Q: How does a nanobody grip a patch of oily side chains and exposed backbone, where it must cover hydrocarbon without stranding polar groups? The site lies on a CRISPR-associated protein from Bacillota, and both chains are numbered sequentially, without antibody numbering.

Target: MERCFLNHTNHPSDRWGKEQMRAASSYGVVEDLPFPAVLPGWTTEQVDALAAAYAARILDREPAAVLCQGESCYVFSLVTRLKAAGIPVLAACSERRVREREDEAGNIIRESQFCFVQFRGY

Starting nanobody: QVQLQESGGGLVQAGGSLRLSCAASGYTVSTNQMGWYRQAPGKEREFVAAIHPLDITIYADSVKGRFTISRDNAKNTVYLQMNSLKPEDTAVYYCAAIRDDGGLVIYWGQGTQVTVSS

In silico complex, binder last:
């Protein structure tokens, strides 16, 4: 059974840049598990139950690491459970980079984009 | 274009059972979050059940143990099995396709009436 890097975010891995994919691949084969929509009307207990259910299924997969970012209450509950079971849980760290270029008309265009820097442990 | 079509509603005596169906098009049930909501006259629409990838389910406390959400991926259809029905379950039931693509978006079906007589 091949160890995996489990992407539990709403950023599908097929849209990642090369540096992020390389970093994730050092842990194992990248697999997507979509991050659930955590409904604003749900109670604390319902959100915790959802996190517990996902944690159980993630543990059955035995991933090498889990990337987890999203709604705060769900993330806190899920990360706490996964870490207690010895699973590394990570967040993607990015920085805003601004660059200027000149278009065909000679105008200066300022563009900003978020660039992956590293995964950091919870 | 997401389209959701509910069926299976009707009149049933208390203690009885019904199974609701929701056929989806323009939305892949197997890889996405689906749910059921209900709205009784004079009340706000309320959450009933949701199903997620890997068949992870969540229920409102009022229906837990009596209702079961499930899906048939080959038919792109979600079900709500409702057992031990009570008059309080009387409502229009709505299928929901739930997506988070930078903000929560819920697509609704037309609704199906469930009436539970005592």
């Amino acid at each position: 059974m091949e160890r995996c890097f489990l992407n539990h975010t709403n950023h599908p891995s097929d849209r990642w840049g090369k540096e992020q994919m390389r970093a994730a691949s050092s842990y194992g084969v990248v697999e997507d598990l979509p991050f659930p929509a955590v409904l604003p009307g749900w109670t604390t207990e319902q959100v915790d139950a959802l996190a517990a259910a996902y944690a159980a299924r993630i543990l059955d997969r035995e991933p090498a690491a889990v990337l987890c970012q999203g709604e705060s209450c769900y993330v806190f509950s899920l990360v706490t459970r996964l870490k207690a079971a010895g699973i590394p849980v990570l967040a993607a760290c990015s920085e805003r980079r601004v660059r200027e270029r000149e278009d065909e008309a000679g105008n200066i265009i300022r563009e900003s984009q978020f660039c992956f820097v590293q995964f950091r442990g919870y | 274009q997401v389209q959701l079509q509910e069926s299976g509603g009707g009149l049933v005596q208390a203690g009885g059972s019904l199974r609701l169906s929701c056929a989806a098009s323009g939305y892949t049930v197997s890889t996405n979050q689906m749910g059921w909501y209900r709205q009784a006259p004079g009340k706000e629409r309320e959450f009933v059940a949701a199903i997620h990838p890997l068949d992870i389910t969540i229920y409102a406390d009022s229906v837990k143990g009596r209702f079961t959400i499930s899906r048939d991926n080959a038919k792109n259809t979600v079900y709500l099995q409702m057992n031990s029905l009570k008059p309080e379950d009387t409502a229009v039931y709505y299928c929901a396709a739930i997506r988070d693509d930078g903000g929560l978006v819920i697509y609704w079906g037309q609704g199906t009436q469930v009436t539970v007589s005592s």

A: It has to fit both a helical face, including target Leu50, Ala53, Tyr54 and Arg57, and a loop running from Pro34 to Trp42. Every structure and binding effect here comes from computation, not experiment.

Q: Binder Arg99, in CDR3, has no steady target contact. Is it true that Arg99Val would leave binding unaffected?

A: No, predicted binding drops. Valine makes no steady contact either, and binder Ile56 loses target Ala53, so the effect may be indirect.

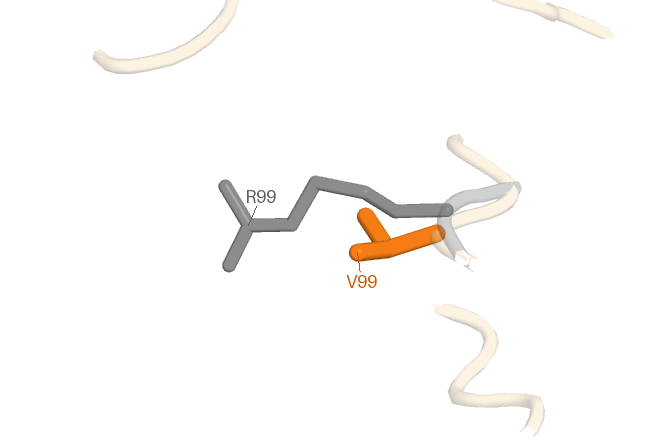
Arg99Val, with the old side chain gray and the new one orange; target residues, blue in these close-ups, are too distant to draw. In every panel, a dashed line is a polar contact in that particular model; the text goes by what most predictions agree on, which may be fewer bonds.

Q: Binder Gln33, in CDR1, rests on target Ala37 and hydrogen-bonds to its backbone. Characterise the effect of Gln33Lys.

A: Very unfavourable in the model, which finds no reliable pose. Lysine probably cannot reproduce the neutral amide's fit against that backbone.

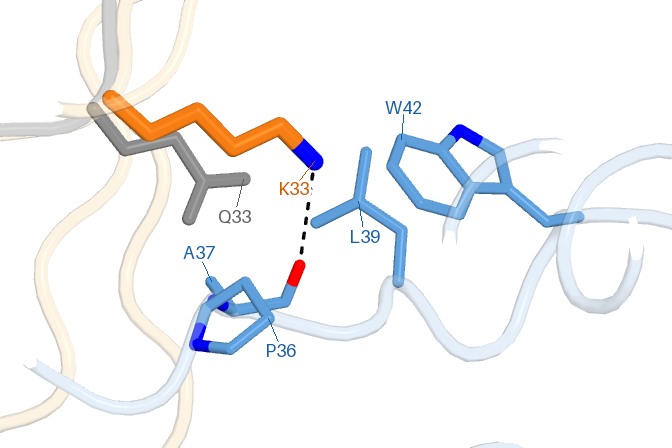
Gln33Lys beside target Pro36, Ala37, Leu39 and Trp42.

Q: Rate Gln33Arg, at the same Ala37 contact.

A: Very harmful, the prediction says, again without a dependable pose. Arginine can donate hydrogen bonds, but its length and charge may not suit this largely nonpolar loop.

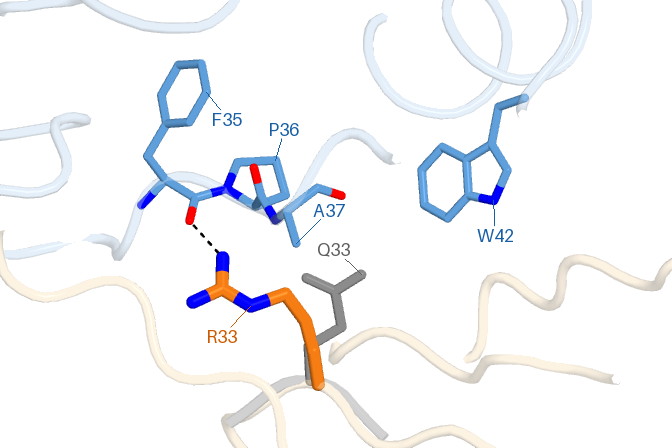
Gln33Arg beside target Phe35, Pro36, Ala37 and Trp42.

Q: Binder Ala50, in CDR2, only grazes target Trp42. What does Ala50Asp do to affinity?

A: It raises predicted affinity, and this candidate becomes the working design. Asp50 lies against Trp42, and binder His52 gains a hydrogen bond to target Tyr54, although binder Ile98 loses target Leu39. The longer side chain plausibly closes a gap and settles its neighbours.

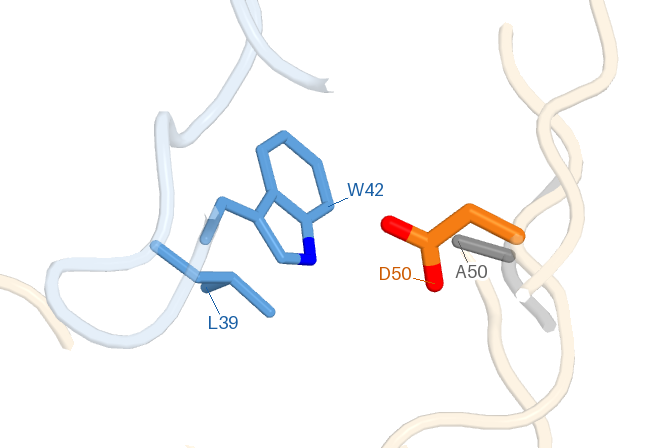
Ala50Asp beside target Leu39 and Trp42.

Q: Binder Pro53, in CDR2, brushes target Leu33 and Tyr54. Would you keep Pro53Phe or drop it?

A: Drop it; modelled binding suffers. Phenylalanine reaches target Pro34, but the His52 hydrogen bond to Tyr54 disappears. Proline's constrained backbone may help shape CDR2.

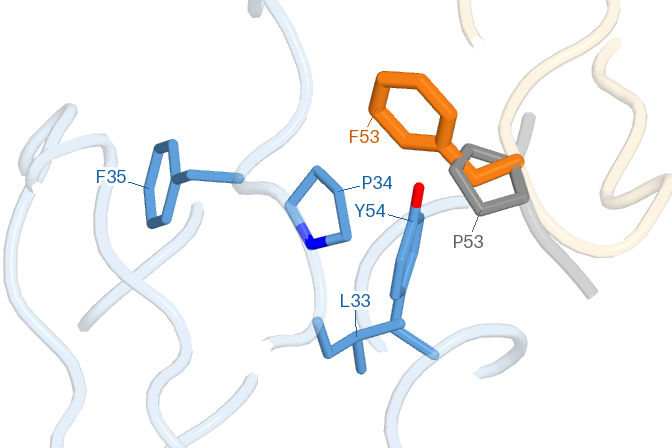
Pro53Phe beside target Leu33, Pro34, Phe35 and Tyr54.

Q: Binder Tyr59, in CDR2, has only marginal contact with target Gln46. Does Tyr59Phe improve binding?

A: No, it is predicted to be roughly neutral, so tyrosine stays. Phe59 hydrogen-bonds to Gln46 through its backbone, which needs no side-chain hydroxyl.

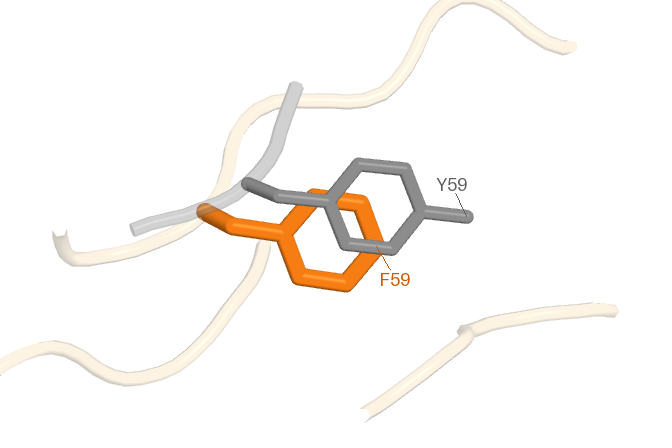
Tyr59Phe, with no target residue near enough to draw.

Q: Binder Gly102, in CDR3, makes no lasting target contact. Would Gly102Asp leave binding unaffected?

A: No, computed binding falls. Aspartate finds no steady partner, so contacts don't explain it; perhaps the loop needs glycine's flexibility.

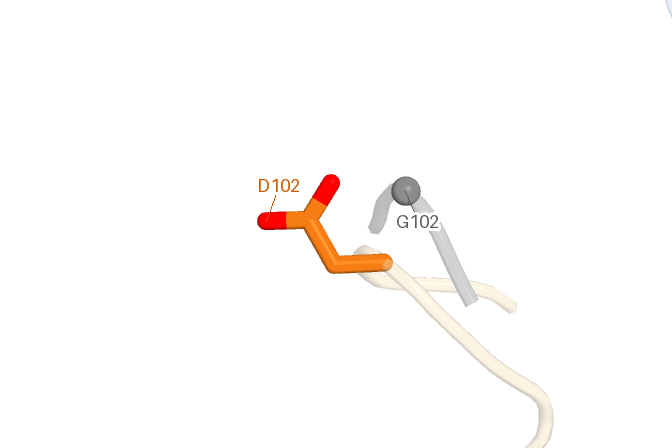
Gly102Asp, with no target residue near enough to draw.

Q: Binder Ile56, in CDR2, sits against target Ala53, Tyr54 and Arg57. Characterise Ile56Met.

A: Strongly unfavourable for predicted binding. Methionine touches the same residues, so the cause is unclear, though compact, branched isoleucine may fit the helix more snugly than a flexible chain.

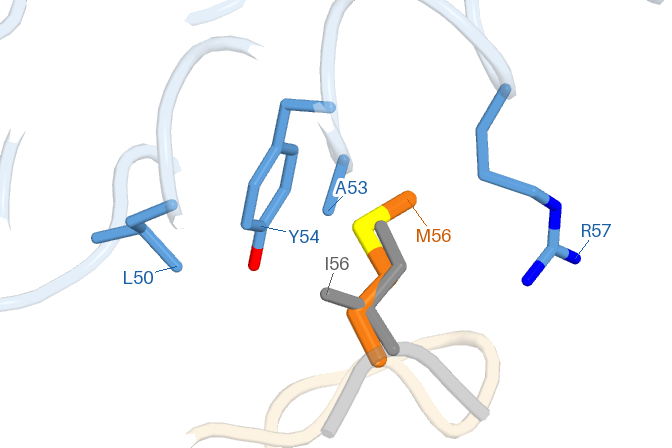
Ile56Met beside target Leu50, Ala53, Tyr54 and Arg57.

Q: Binder His52, in CDR2, contacts target Leu50 and Tyr54, hydrogen-bonding to the latter. Rate His52Trp.

A: Most likely very harmful: the model cannot place this candidate with confidence. The double ring is probably too big for the space between the target's helix and loop.

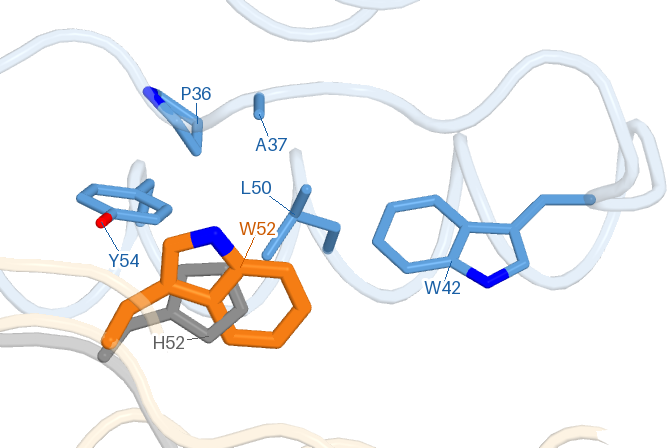
His52Trp beside target Pro36, Ala37, Trp42, Leu50 and Tyr54.

Q: Back at Ile56, against target Ala53, Tyr54 and Arg57, what does Ile56Trp do to affinity?

A: It sharply lowers predicted affinity. The pose shifts, and tryptophan lands on target Ala49 and Leu50. Binder Leu54 loses its backbone hydrogen bond to Arg57, and binder Ile58 loses Leu50. The bulk seems to push CDR2 out of register.

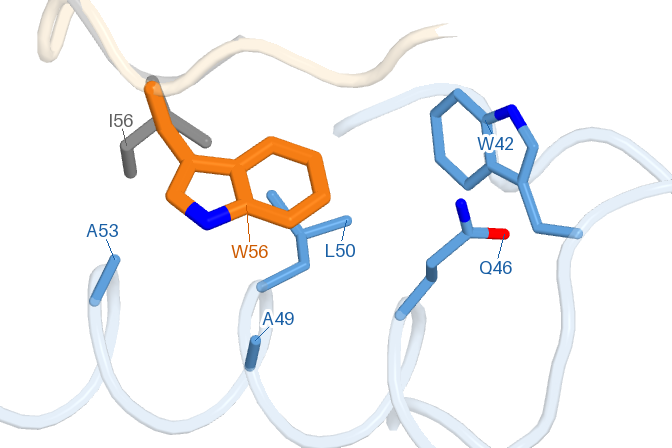
Ile56Trp, with the old binder laid onto the new pose, beside target Trp42, Gln46, Ala49, Leu50 and Ala53.

Q: Binder His52 still contacts target Leu50 and hydrogen-bonds to Tyr54. Keep His52Val or drop it?

A: Keep it; predicted binding improves, and it joins Asp50 in the working design. Valine nestles against target Pro36 and Tyr54. Histidine's hydrogen bond goes, but binder Pro53 now bonds to Tyr54 through its backbone, and binder Leu54 also leans on that ring. A smaller nonpolar side chain apparently lets CDR2 sit closer.

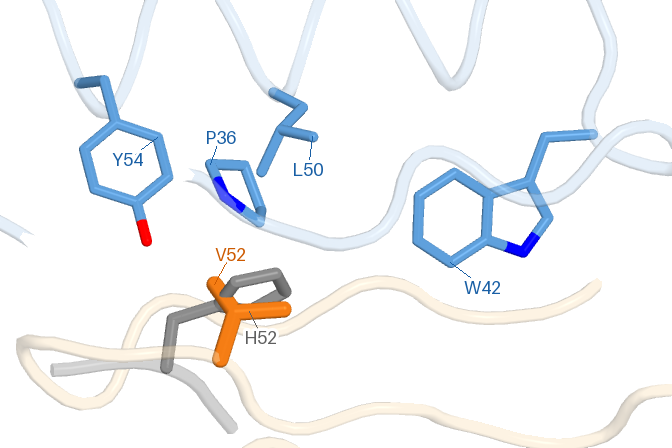
His52Val beside target Pro36, Trp42, Leu50 and Tyr54.

Q: Binder Val105, in CDR3, has no steady contact with the target. Does Val105Lys improve binding?

A: No, the prediction is about level, and valine stays. Lysine also makes no stable contact, so its charge probably remains in solvent.

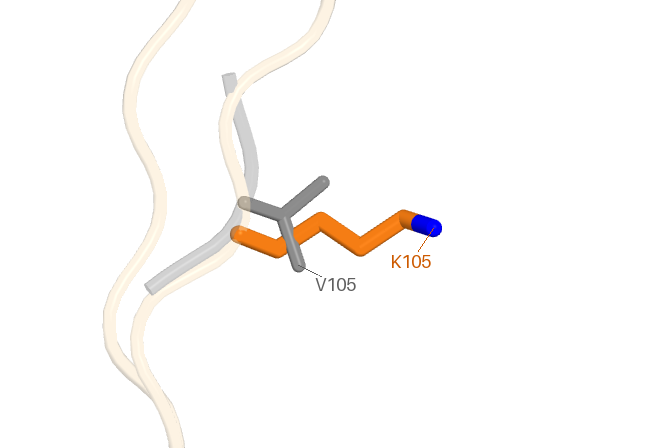
Val105Lys, with no target residue near enough to draw.

Q: Binder Gln33 still holds the backbone of target Ala37. Would Gln33Trp leave binding unaffected?

A: No, predicted binding drops steeply, with no trustworthy pose. Tryptophan is uncharged, so charge alone cannot explain the results here; glutamine's size and amide geometry likely matter.

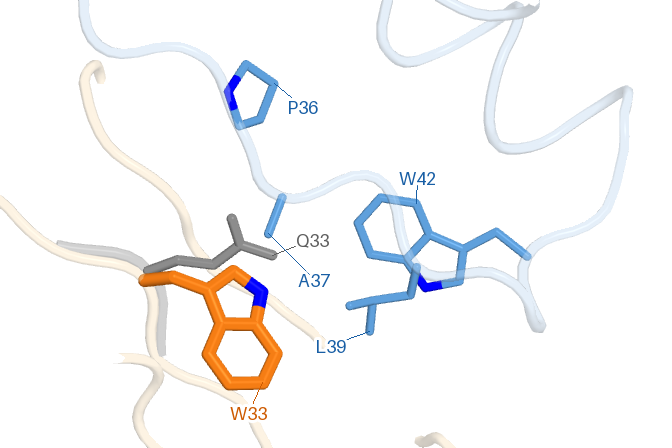
Gln33Trp, laid onto the earlier design's pose, beside target Pro36, Ala37, Leu39 and Trp42.

Q: Binder Leu54, in CDR2, touches target Leu33, Tyr54 and Arg57, with a backbone hydrogen bond to Arg57. Characterise Leu54Val.

A: Very unfavourable, by the prediction. Valine keeps all those contacts, so they don't account for the loss. Being shorter, it may fill the space less completely.

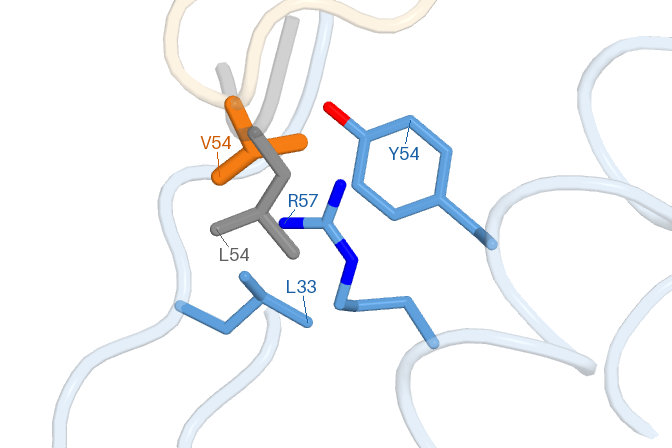
Leu54Val beside target Leu33, Tyr54 and Arg57.

Q: In the working design, binder Tyr59 hydrogen-bonds to target Gln46 through its backbone. Rate Tyr59Gln.

A: Neutral, most likely, and not carried forward. The modelled bond persists, suggesting that the aromatic ring contributes little.

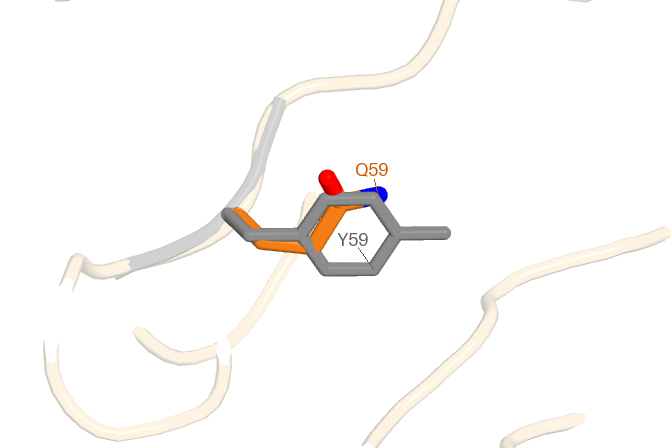
Tyr59Gln, with no target residue near enough to draw.

Q: What does Tyr59Gly, removing the side chain at that Gln46 contact, do to affinity?

A: Nothing meaningful; predicted affinity holds steady, and tyrosine stays. Glycine makes the same bond, so the main chain appears to do the work.

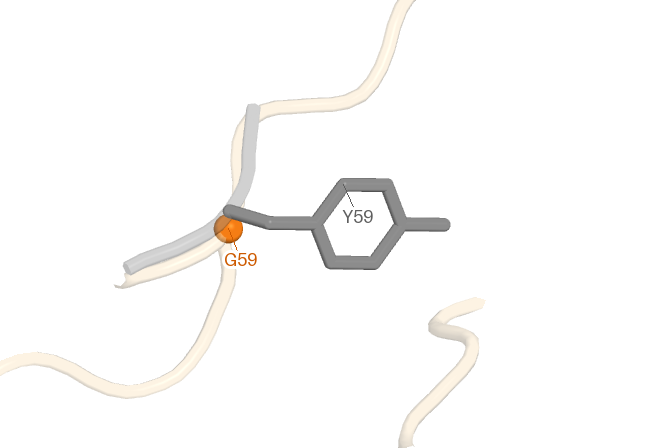
Tyr59Gly, with no target residue near enough to draw.

Q: Binder Pro53 now rests on target Pro34, besides its backbone bond to Tyr54. Keep Pro53Leu or drop it?

A: Drop it; computed binding suffers badly. Leucine retains Pro34 but loses the hydrogen bond. Binder Val52 leaves target Pro36 and binder Leu54 leaves Tyr54, though Ile98 regains Leu39. As with phenylalanine, replacing proline seems to unsettle its neighbours.

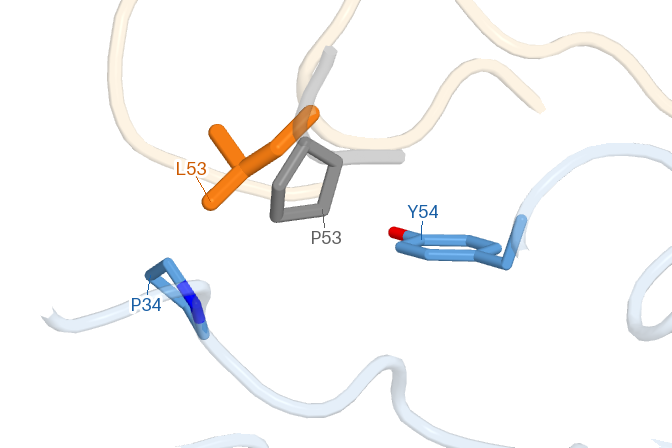
Pro53Leu beside target Pro34 and Tyr54.

Q: Binder Leu54 still spans target Leu33, Tyr54 and Arg57. Does Leu54Phe improve binding?

A: No, it makes predicted binding much worse. Phenylalanine touches Leu33 and Arg57 but loses Tyr54 and the backbone bond to Arg57. Pro53's bond to Tyr54 also goes, while Ile98 regains Leu39. With both smaller and larger replacements faring poorly, leucine's particular shape seems to count.

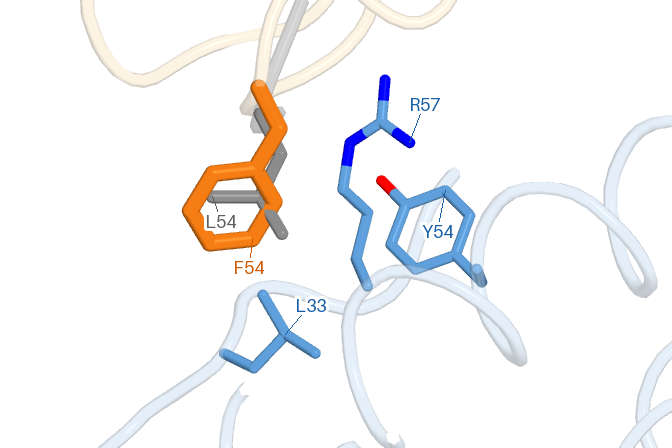
Leu54Phe beside target Leu33, Tyr54 and Arg57.

Q: Which design comes out best overall?

A: Ala50Asp/His52Val, predicted to bind far better than the starting nanobody, with moderate confidence in the modelled interface.

Final nanobody: QVQLQESGGGLVQAGGSLRLSCAASGYTVSTNQMGWYRQAPGKEREFVADIVPLDITIYADSVKGRFTISRDNAKNTVYLQMNSLKPEDTAVYYCAAIRDDGGLVIYWGQGTQVTVSS

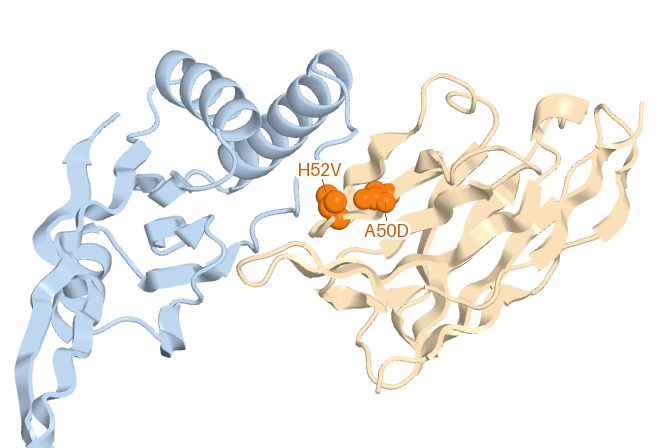
The final complex, with the target pale blue, the binder pale orange and the mutated side chains as orange spheres.

Q: What does this target want from a binder?

A: The predictions favour a closely fitted CDR2. On the binder, that means small, nonpolar Val52 against target Pro36 and Tyr54, rigid Pro53 by Pro34, Leu54 across Leu33, Tyr54 and Arg57, and branched Ile56 on Ala53 and Tyr54. The backbones of binder residues 53, 54 and 59 hydrogen-bond to target Tyr54, Arg57 and Gln46 respectively.

Along the target loop, they favour the amide of binder Gln33 at Ala37's backbone, and Asp50 over alanine against Trp42. Binder Phe47, Ile58, Asp100 and Leu104 add contacts, though no mutation probes them.

Binder positions 59 and 105 tolerate the replacements tried, whereas Arg99 and Gly102 seem worth retaining despite lacking steady contacts. Above all, the predictions argue against bulky aromatics at binder positions 33, 52, 53, 54 and 56, long positive side chains at 33, and even modest changes of shape at 54 and 56.